Mutating a minibinder against a Campylobacterales toxin

An arginine on one of the target's helices stands out at this site, meeting the starting binder through a salt bridge, hydrogen bonds and side-chain packing. The target is a toxin from Campylobacterales, possibly a single domain of it, and the binder is a helical miniprotein of 90 residues. All structures and outcomes here are computed predictions, and none has been tested by experiment.

Target sequence: MYKWNEDKNSTLKSQRGFSFDDVLSEMKENGVLDNYKHPNVDKYPNQYIYVIELGGYVHYVPYVFDGDDIFLKNIIPSRKLHKKYAKEK

Starting binder: SIRSELADNILEKLNEVLQQANEAAGGDKAIKGKLIVIFQKENIVIRIKDLDKLIKAVIKLLEELIETIKDNPELKAKAEELYNRAKALQ

This is the structural model for those sequences.
Amino acid sequence: MYKWNEDKNSTLKSQRGFSFDDVLSEMKENGVLDNYKHPNVDKYPNQYIYVIELGGYVHYVPYVFDGDDIFLKNIIPSRKLHKKYAKEK
Amino acid sequence: SIRSELADNILEKLNEVLQQANEAAGGDKAIKGKLIVIFQKENIVIRIKDLDKLIKAVIKLLEELIETIKDNPELKAKAEELYNRAKALQ
Repeated sequence: MYKWNEDKNSTLKSQRGFSFDDVLSEMKENGVLDNYKHPNVDKYPNQYIYVIELGGYVHYVPYVFDGDDIFLKNIIPSRKLHKKYAKEK
Repeated sequence: SIRSELADNILEKLNEVLQQANEAAGGDKAIKGKLIVIFQKENIVIRIKDLDKLIKAVIKLLEELIETIKDNPELKAKAEELYNRAKALQ
């Protein structure tokens, strides 16, 4: 089951024009572009990354495991990942 | 190109400072409102393909961020460092 902080979810809607609900919809329809452990293990020892396209641009979504659930922490656009994973870019 | 990679790194760190500024603003609605506008401009800036235009837009975005967080010296210093790096790429 996917979970998140609702105040963060509302903030993301204002900041980015989408929310964690949009992440779930995209994952269900098209999957993720990549999924890996956060490379900075010292700063983020238990974090993982979904790479996903939202609104025509590539974002990464840090998450952690919470028992059997997945807690989504943020949605961050990345020009570096966009260059790597975008088909025409 | 090395310039393109350095600009991408500046944008990544700018996003980190912007996230920290948003957390530090707490319940200050005026600061939060100004930060929302900066986040929205970031969404546009990251899509700029022309590197010279991108660097110019990043500089303007950093100027807005610095003014918005001027009363937070630690975060202001981080944004000013990024501003200086962006100016050096111009």

The arginine is the target's Arg79. Each candidate is made from the working design, meaning the best binder so far, and compared with it.

What happens when the binder's Ile36, in helix 2, is mutated to Glu? Predicted binding is weaker. Isoleucine rests against the target's Ser14, whereas glutamate forms a hydrogen bond with it. That bond probably does not repay the loss of nonpolar contact and the cost of drawing a charge partly out of water. Ile36 stays.

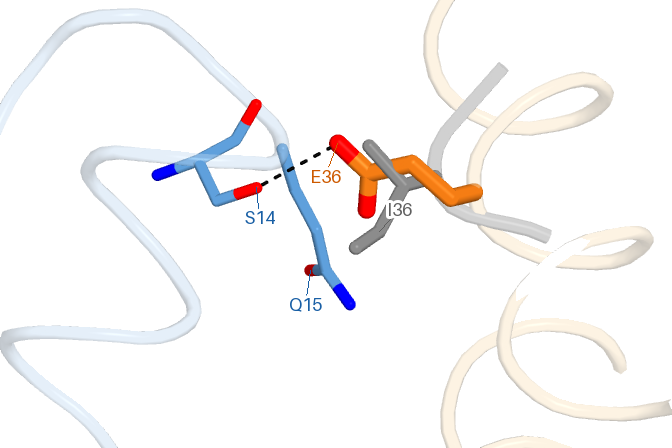
Ile36 to Glu beside the target's Ser14 and Gln15, with the old side chain in gray, the new one in orange and target residues in blue. Throughout, dashed lines are the polar contacts of just the one model drawn; the description keeps to bonds found in a majority of the models.

How does Gln19 to Glu, in the binder's helix 1, fare? This candidate is expected to be a stronger binder. Glutamine only grazes the target's Lys8, Arg16 and Asn74. Glutamate, nearly the same shape but negatively charged, forms salt bridges with Lys8 and Arg16 and a hydrogen bond with Asn74. Matching the charge of this basic patch is the likely benefit, and Glu19 enters the working design.

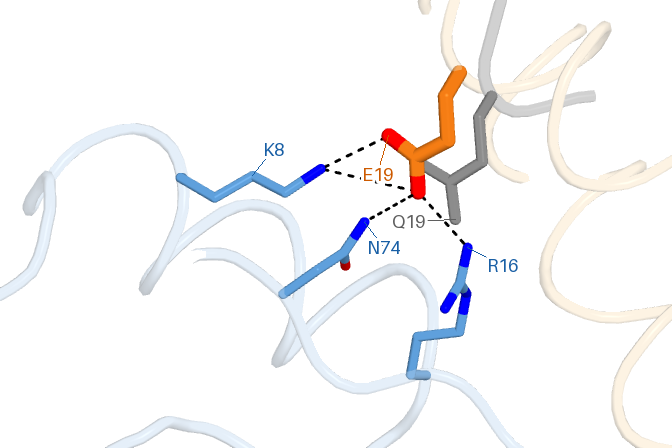
Gln19 to Glu, with the target's Lys8, Arg16 and Asn74.

What follows from Asn43 to Tyr in the binder's helix 2? The result is a large predicted loss. Asparagine hydrogen-bonds to the backbone of the target's Gln15 and lies against Arg16. Tyrosine touches the target's Arg16, Phe18, His59 and Pro77, but the backbone bond disappears, and the binder's Phe39 loses its contact with Arg16. The bulky ring seems to disrupt a precise polar fit that extra packing cannot replace, so Asn43 is kept.

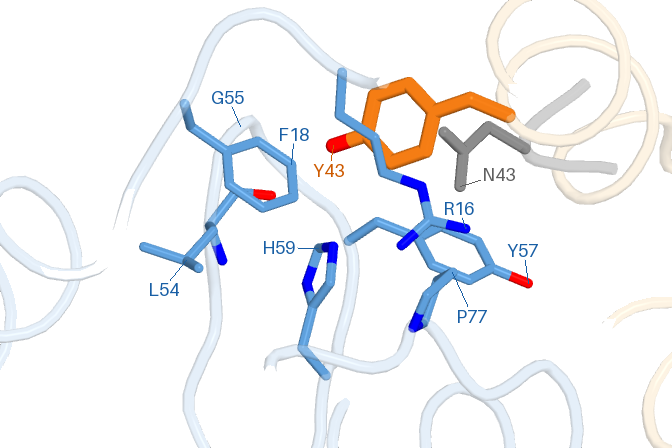
Asn43 to Tyr among target residues including Arg16, Phe18, His59 and Pro77.

What if the binder takes both Glu19 to Arg in helix 1 and Glu42 to Arg in helix 2? The modelled interaction gets much weaker. In the working design, Glu19 pairs with the target's Lys8 and Arg16, and Glu42 brushes Arg16. The candidate cannot be placed reliably on the target, so its contacts are unknown. Repulsion between the new arginines and the basic patch is plausible, though neither mutation can be blamed separately. Both are dropped.

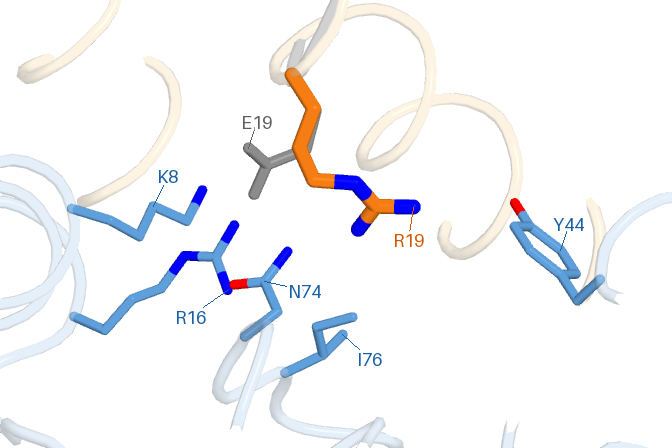
Glu19 to Arg, laid onto the earlier design's pose near the target's Lys8, Arg16 and Asn74.

Does shortening the binder's Glu19 to Asp make a difference? It brings a predicted gain. Aspartate keeps the hydrogen bond to the target's Asn74 but, in this model, gives up the salt bridges to Lys8 and Arg16. Elsewhere on helix 1, the binder's Ser4 gains a backbone hydrogen bond to the target's Arg79, Leu11 settles against that arginine, and Asn15 meets the target's Ile76. The shorter acid may let the whole helix seat better. Asp19 is carried forward.

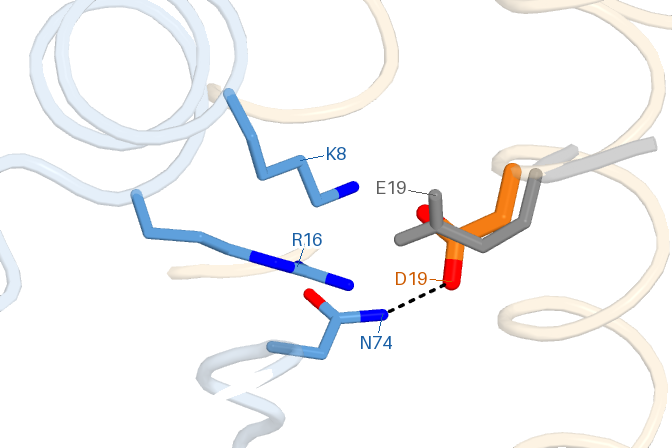
Glu19 to Asp, with the target's Lys8, Arg16 and Asn74.

How does the binder respond to Asn22 to Asp in helix 1 together with Glu63 to Lys in helix 3? Predicted binding is far weaker. Asn22 has a hydrogen bond to the target's Gln15, while Glu63 has no lasting contact with the target. No dependable bound arrangement emerges for the candidate, so contacts cannot show which mutation does the harm. Neither is kept.

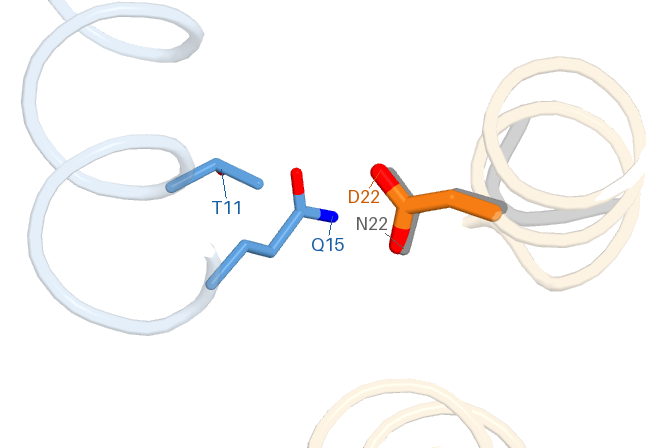
Asn22 to Asp, superimposed on the earlier design's pose beside the target's Thr11 and Gln15.

What does the binder's Asn22 to Asp do alone? The predicted effect is strongly negative. Aspartate still hydrogen-bonds to the target's Gln15, but distant contacts rearrange. The binder's Asp19 gains a salt bridge to the target's Arg16, and the backbone at binder residues Ile46 and Ile48 bonds to the target's Arg79, which loses its contacts with the binder's Ser4 and Leu11. The added charge may pull helix 1 out of a favorable position. Asn22 remains.

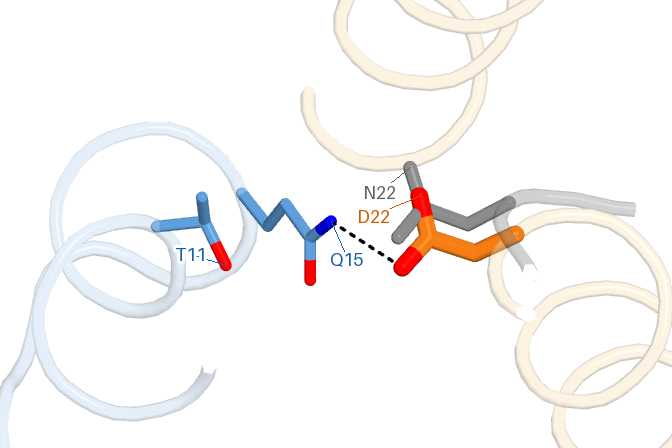
Asn22 to Asp, with the target's Thr11 and Gln15.

What comes of pairing Ser4 to Asp in the binder's helix 1 with Lys29 to Glu in its helix 2? This candidate is expected to be a much weaker binder. Ser4 hydrogen-bonds to the target's Arg79 and Lys83, and Lys29 makes no consistent contact. An acid near those basic residues looks chemically reasonable, but the candidate's placement is too uncertain to explain the loss or assign it to either mutation. The working design is unchanged.

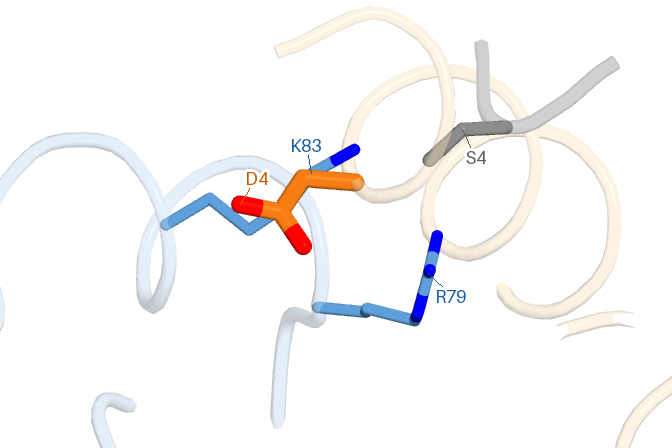
Ser4 to Asp, laid onto the earlier design's pose beside the target's Arg79 and Lys83.

How does Arg47 to Lys, at the end of the binder's helix 2, turn out? The modelled interaction gets far weaker. Both side chains lie against the target's Tyr57, but only arginine hydrogen-bonds to the backbone of its Gly55. With lysine the binder shifts, its Ser4 loses hold of the target's Arg79, and its Asp8 leaves the target's Lys80. Since the charge is the same, arginine's reach and flat, hydrogen-bonding tip probably help set the pose. Arg47 stays.

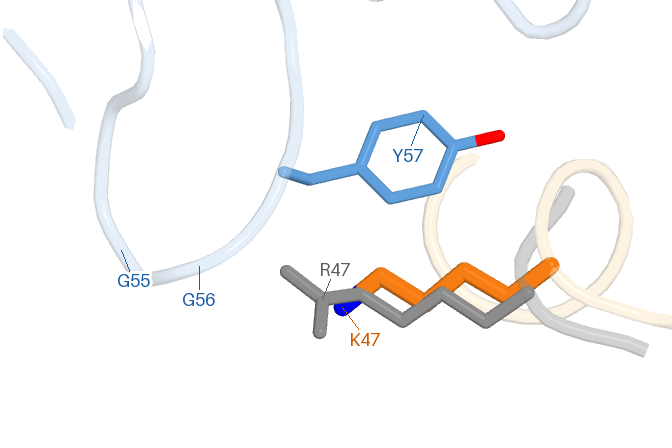
Arg47 to Lys, with the target's Gly55, Gly56 and Tyr57.

What is the effect of Asp8 to Gln in the binder's helix 1? There is a large predicted loss. Aspartate forms salt bridges with the target's Arg79 and Lys83 and sits against Lys80, whereas the glutamine candidate has no trustworthy docked position. A longer, neutral amide cannot make those ion pairs, which suggests that Asp8 is a charged anchor. It is retained.

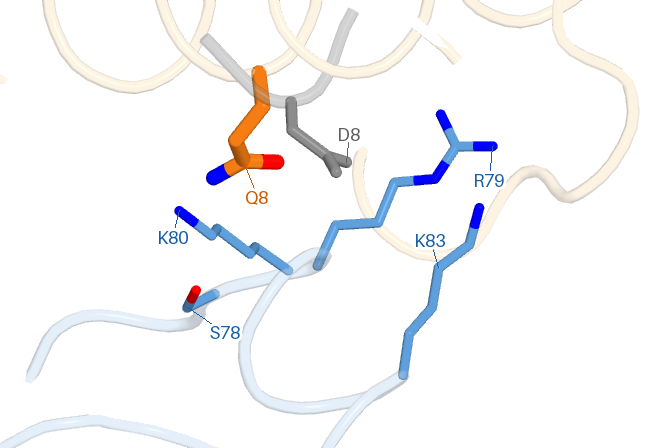
Asp8 to Gln, with the target's Ser78, Arg79, Lys80 and Lys83.

What if the binder's Ser4 to Asp comes with Ile44 to Glu in helix 2? Predicted binding is stronger. Asp4 replaces serine's hydrogen bonds to the target's Arg79 and Lys83 with salt bridges, while position 44 has no stable target contact before or after. The salt bridges are an appealing explanation, but neither mutation is tested alone, and the earlier loss alongside Lys29 to Glu suggests that the accompanying mutation matters. Asp4 and Glu44 both join the working design.

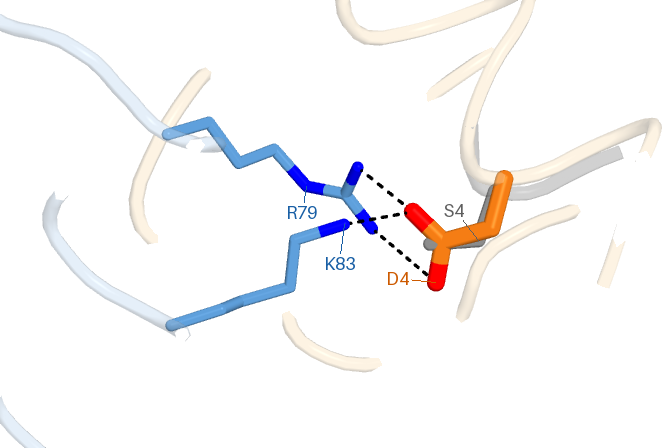
Ser4 to Asp, with the target's Arg79 and Lys83.

What does Ile46 to Val do in the binder's helix 2? Predicted binding is about the same. Valine, one carbon smaller, keeps the backbone hydrogen bond and packing with the target's Tyr57 but no longer reaches Pro77. That proline contact appears to contribute little. With nothing gained, the working design keeps Ile46.

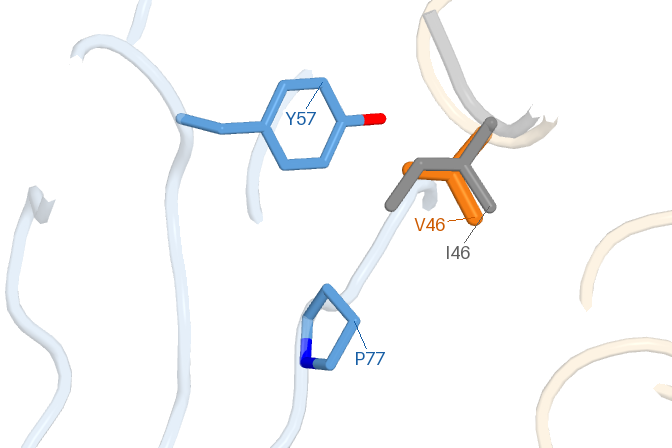
Ile46 to Val, with the target's Tyr57 and Pro77.

How does the binder fare with Ala7 to Gly in helix 1? The predicted effect is negative. Alanine only skims the target's Arg79, and glycine makes no persistent contact, so the interface explains little. Glycine's flexibility may destabilize the stretch of helix that presents the binder's Asp4 and Asp8. Ala7 is kept.

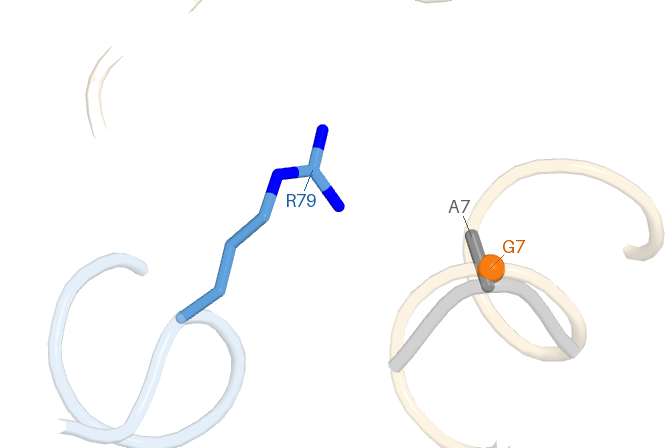
Ala7 to Gly beside the target's Arg79.

What happens with Asn22 to Tyr in the binder's helix 1? The modelled interaction is essentially unchanged in strength. The hydrogen bond to the target's Gln15 gives way to packing against its Thr11, perhaps an even trade. Since a large neutral residue is tolerated, the earlier loss with aspartate more likely reflects its charge than a strict need for asparagine. Asn22 stays in the working design.

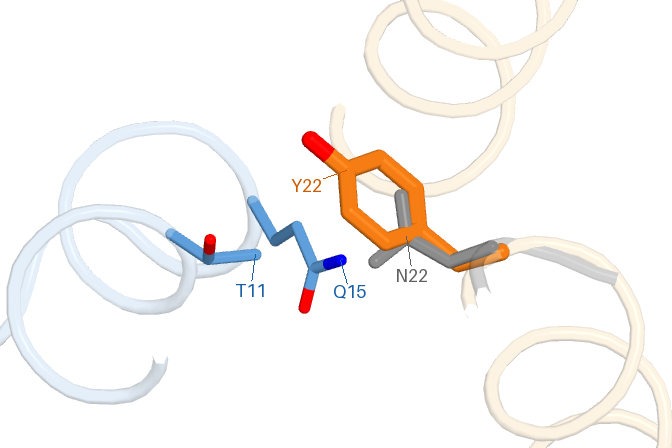
Asn22 to Tyr, with the target's Thr11 and Gln15.

What results from Asp8 to Glu in the binder's helix 1 plus Phe39 to Ser in its helix 2? Predicted binding is much weaker. Glu8 preserves the salt bridges to the target's Arg79 and Lys83 and adds a hydrogen bond to the backbone of Lys80. Ser39 still touches the target's Gln15 but swaps packing against Arg16 for a backbone hydrogen bond. The binder's Ile36 gains contact with Gln15, while its Leu11 and Arg47 lose their links to the target's Arg79 and Gly55, respectively. Either the missing ring or the longer acid could unsettle the fit, and neither mutation is adopted.

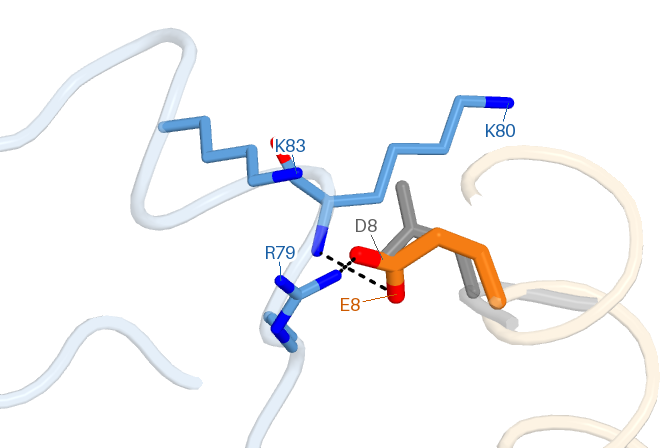
Asp8 to Glu, with the target's Arg79, Lys80 and Lys83.

What about Phe39 to Met in the binder's helix 2 with Leu51 to Phe in its helix 3? The predicted effect is neutral. Methionine covers the target's Gln15 and Arg16 as phenylalanine does, suggesting that a sizeable nonpolar side chain can serve without being aromatic. Leu51 has only a glancing contact with the target's Arg79, and Phe51 has no regular partner on the target. Offsetting effects cannot be excluded, and the working design stands.

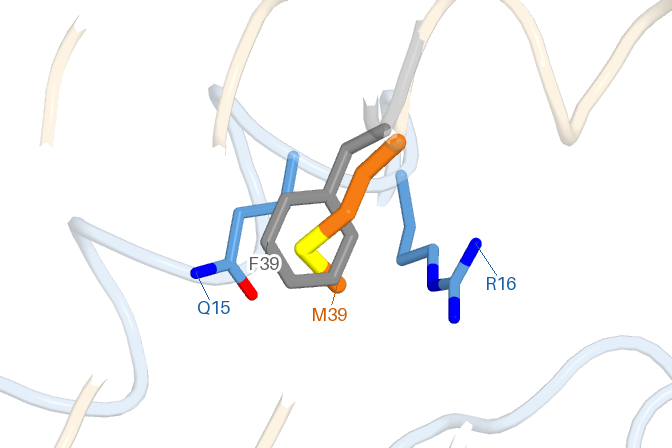
Phe39 to Met, with the target's Gln15 and Arg16.

The best design overall carries Ser4 to Asp, Gln19 to Asp and Ile44 to Glu. It is expected to be a far stronger binder than the starting design, and its interface is predicted with confidence.

Final binder: SIRDELADNILEKLNEVLDQANEAAGGDKAIKGKLIVIFQKENEVIRIKDLDKLIKAVIKLLEELIETIKDNPELKAKAEELYNRAKALQ

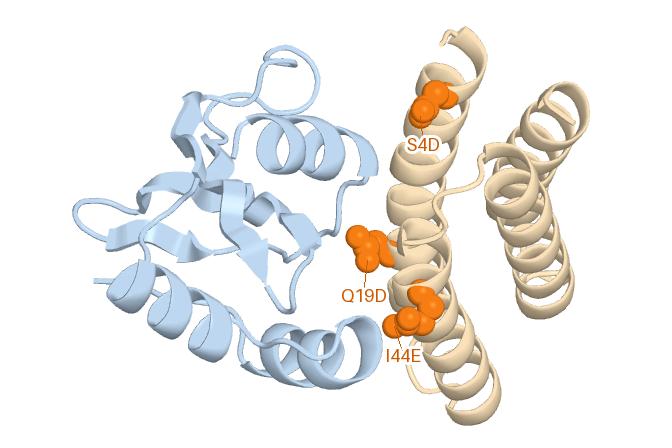
The whole final complex, with the target in pale blue, the binder in pale orange and the side chains that differ from the start as orange spheres.

Against this target, the predictions favor acids on the binder's helix 1 that face basic partners. Asp4 and Asp8 pair with the target's Arg79 and Lys83, while the binder's Leu11 and, from helix 3, Leu54 lie against Arg79. In the final model the binder's Glu16 pairs with the target's Lys43, and Asp19 engages the target's Lys8 and Asn74. Aspartate is the best residue tried at position 19.

On the binder's helix 2, the predictions favor nonpolar side chains at positions 36, 39 and 46, which cover the target's Ser14 to Arg16 and Tyr57, with apparent room for methionine at 39 and valine at 46. They also favor keeping Asn43 and Arg47, which hydrogen-bond to the target's backbone.

The binder mutations to avoid, by these predictions, are glutamine at 8, glycine at 7, tyrosine at 43, lysine at 47, arginines together at 19 and 42, and glutamate at 8 combined with serine at 39. Negative charge is not welcome everywhere on this basic site: acids at 22 and 36, where the partners are neutral, weaken predicted binding, and the favored interface acids are those that face a target lysine or arginine.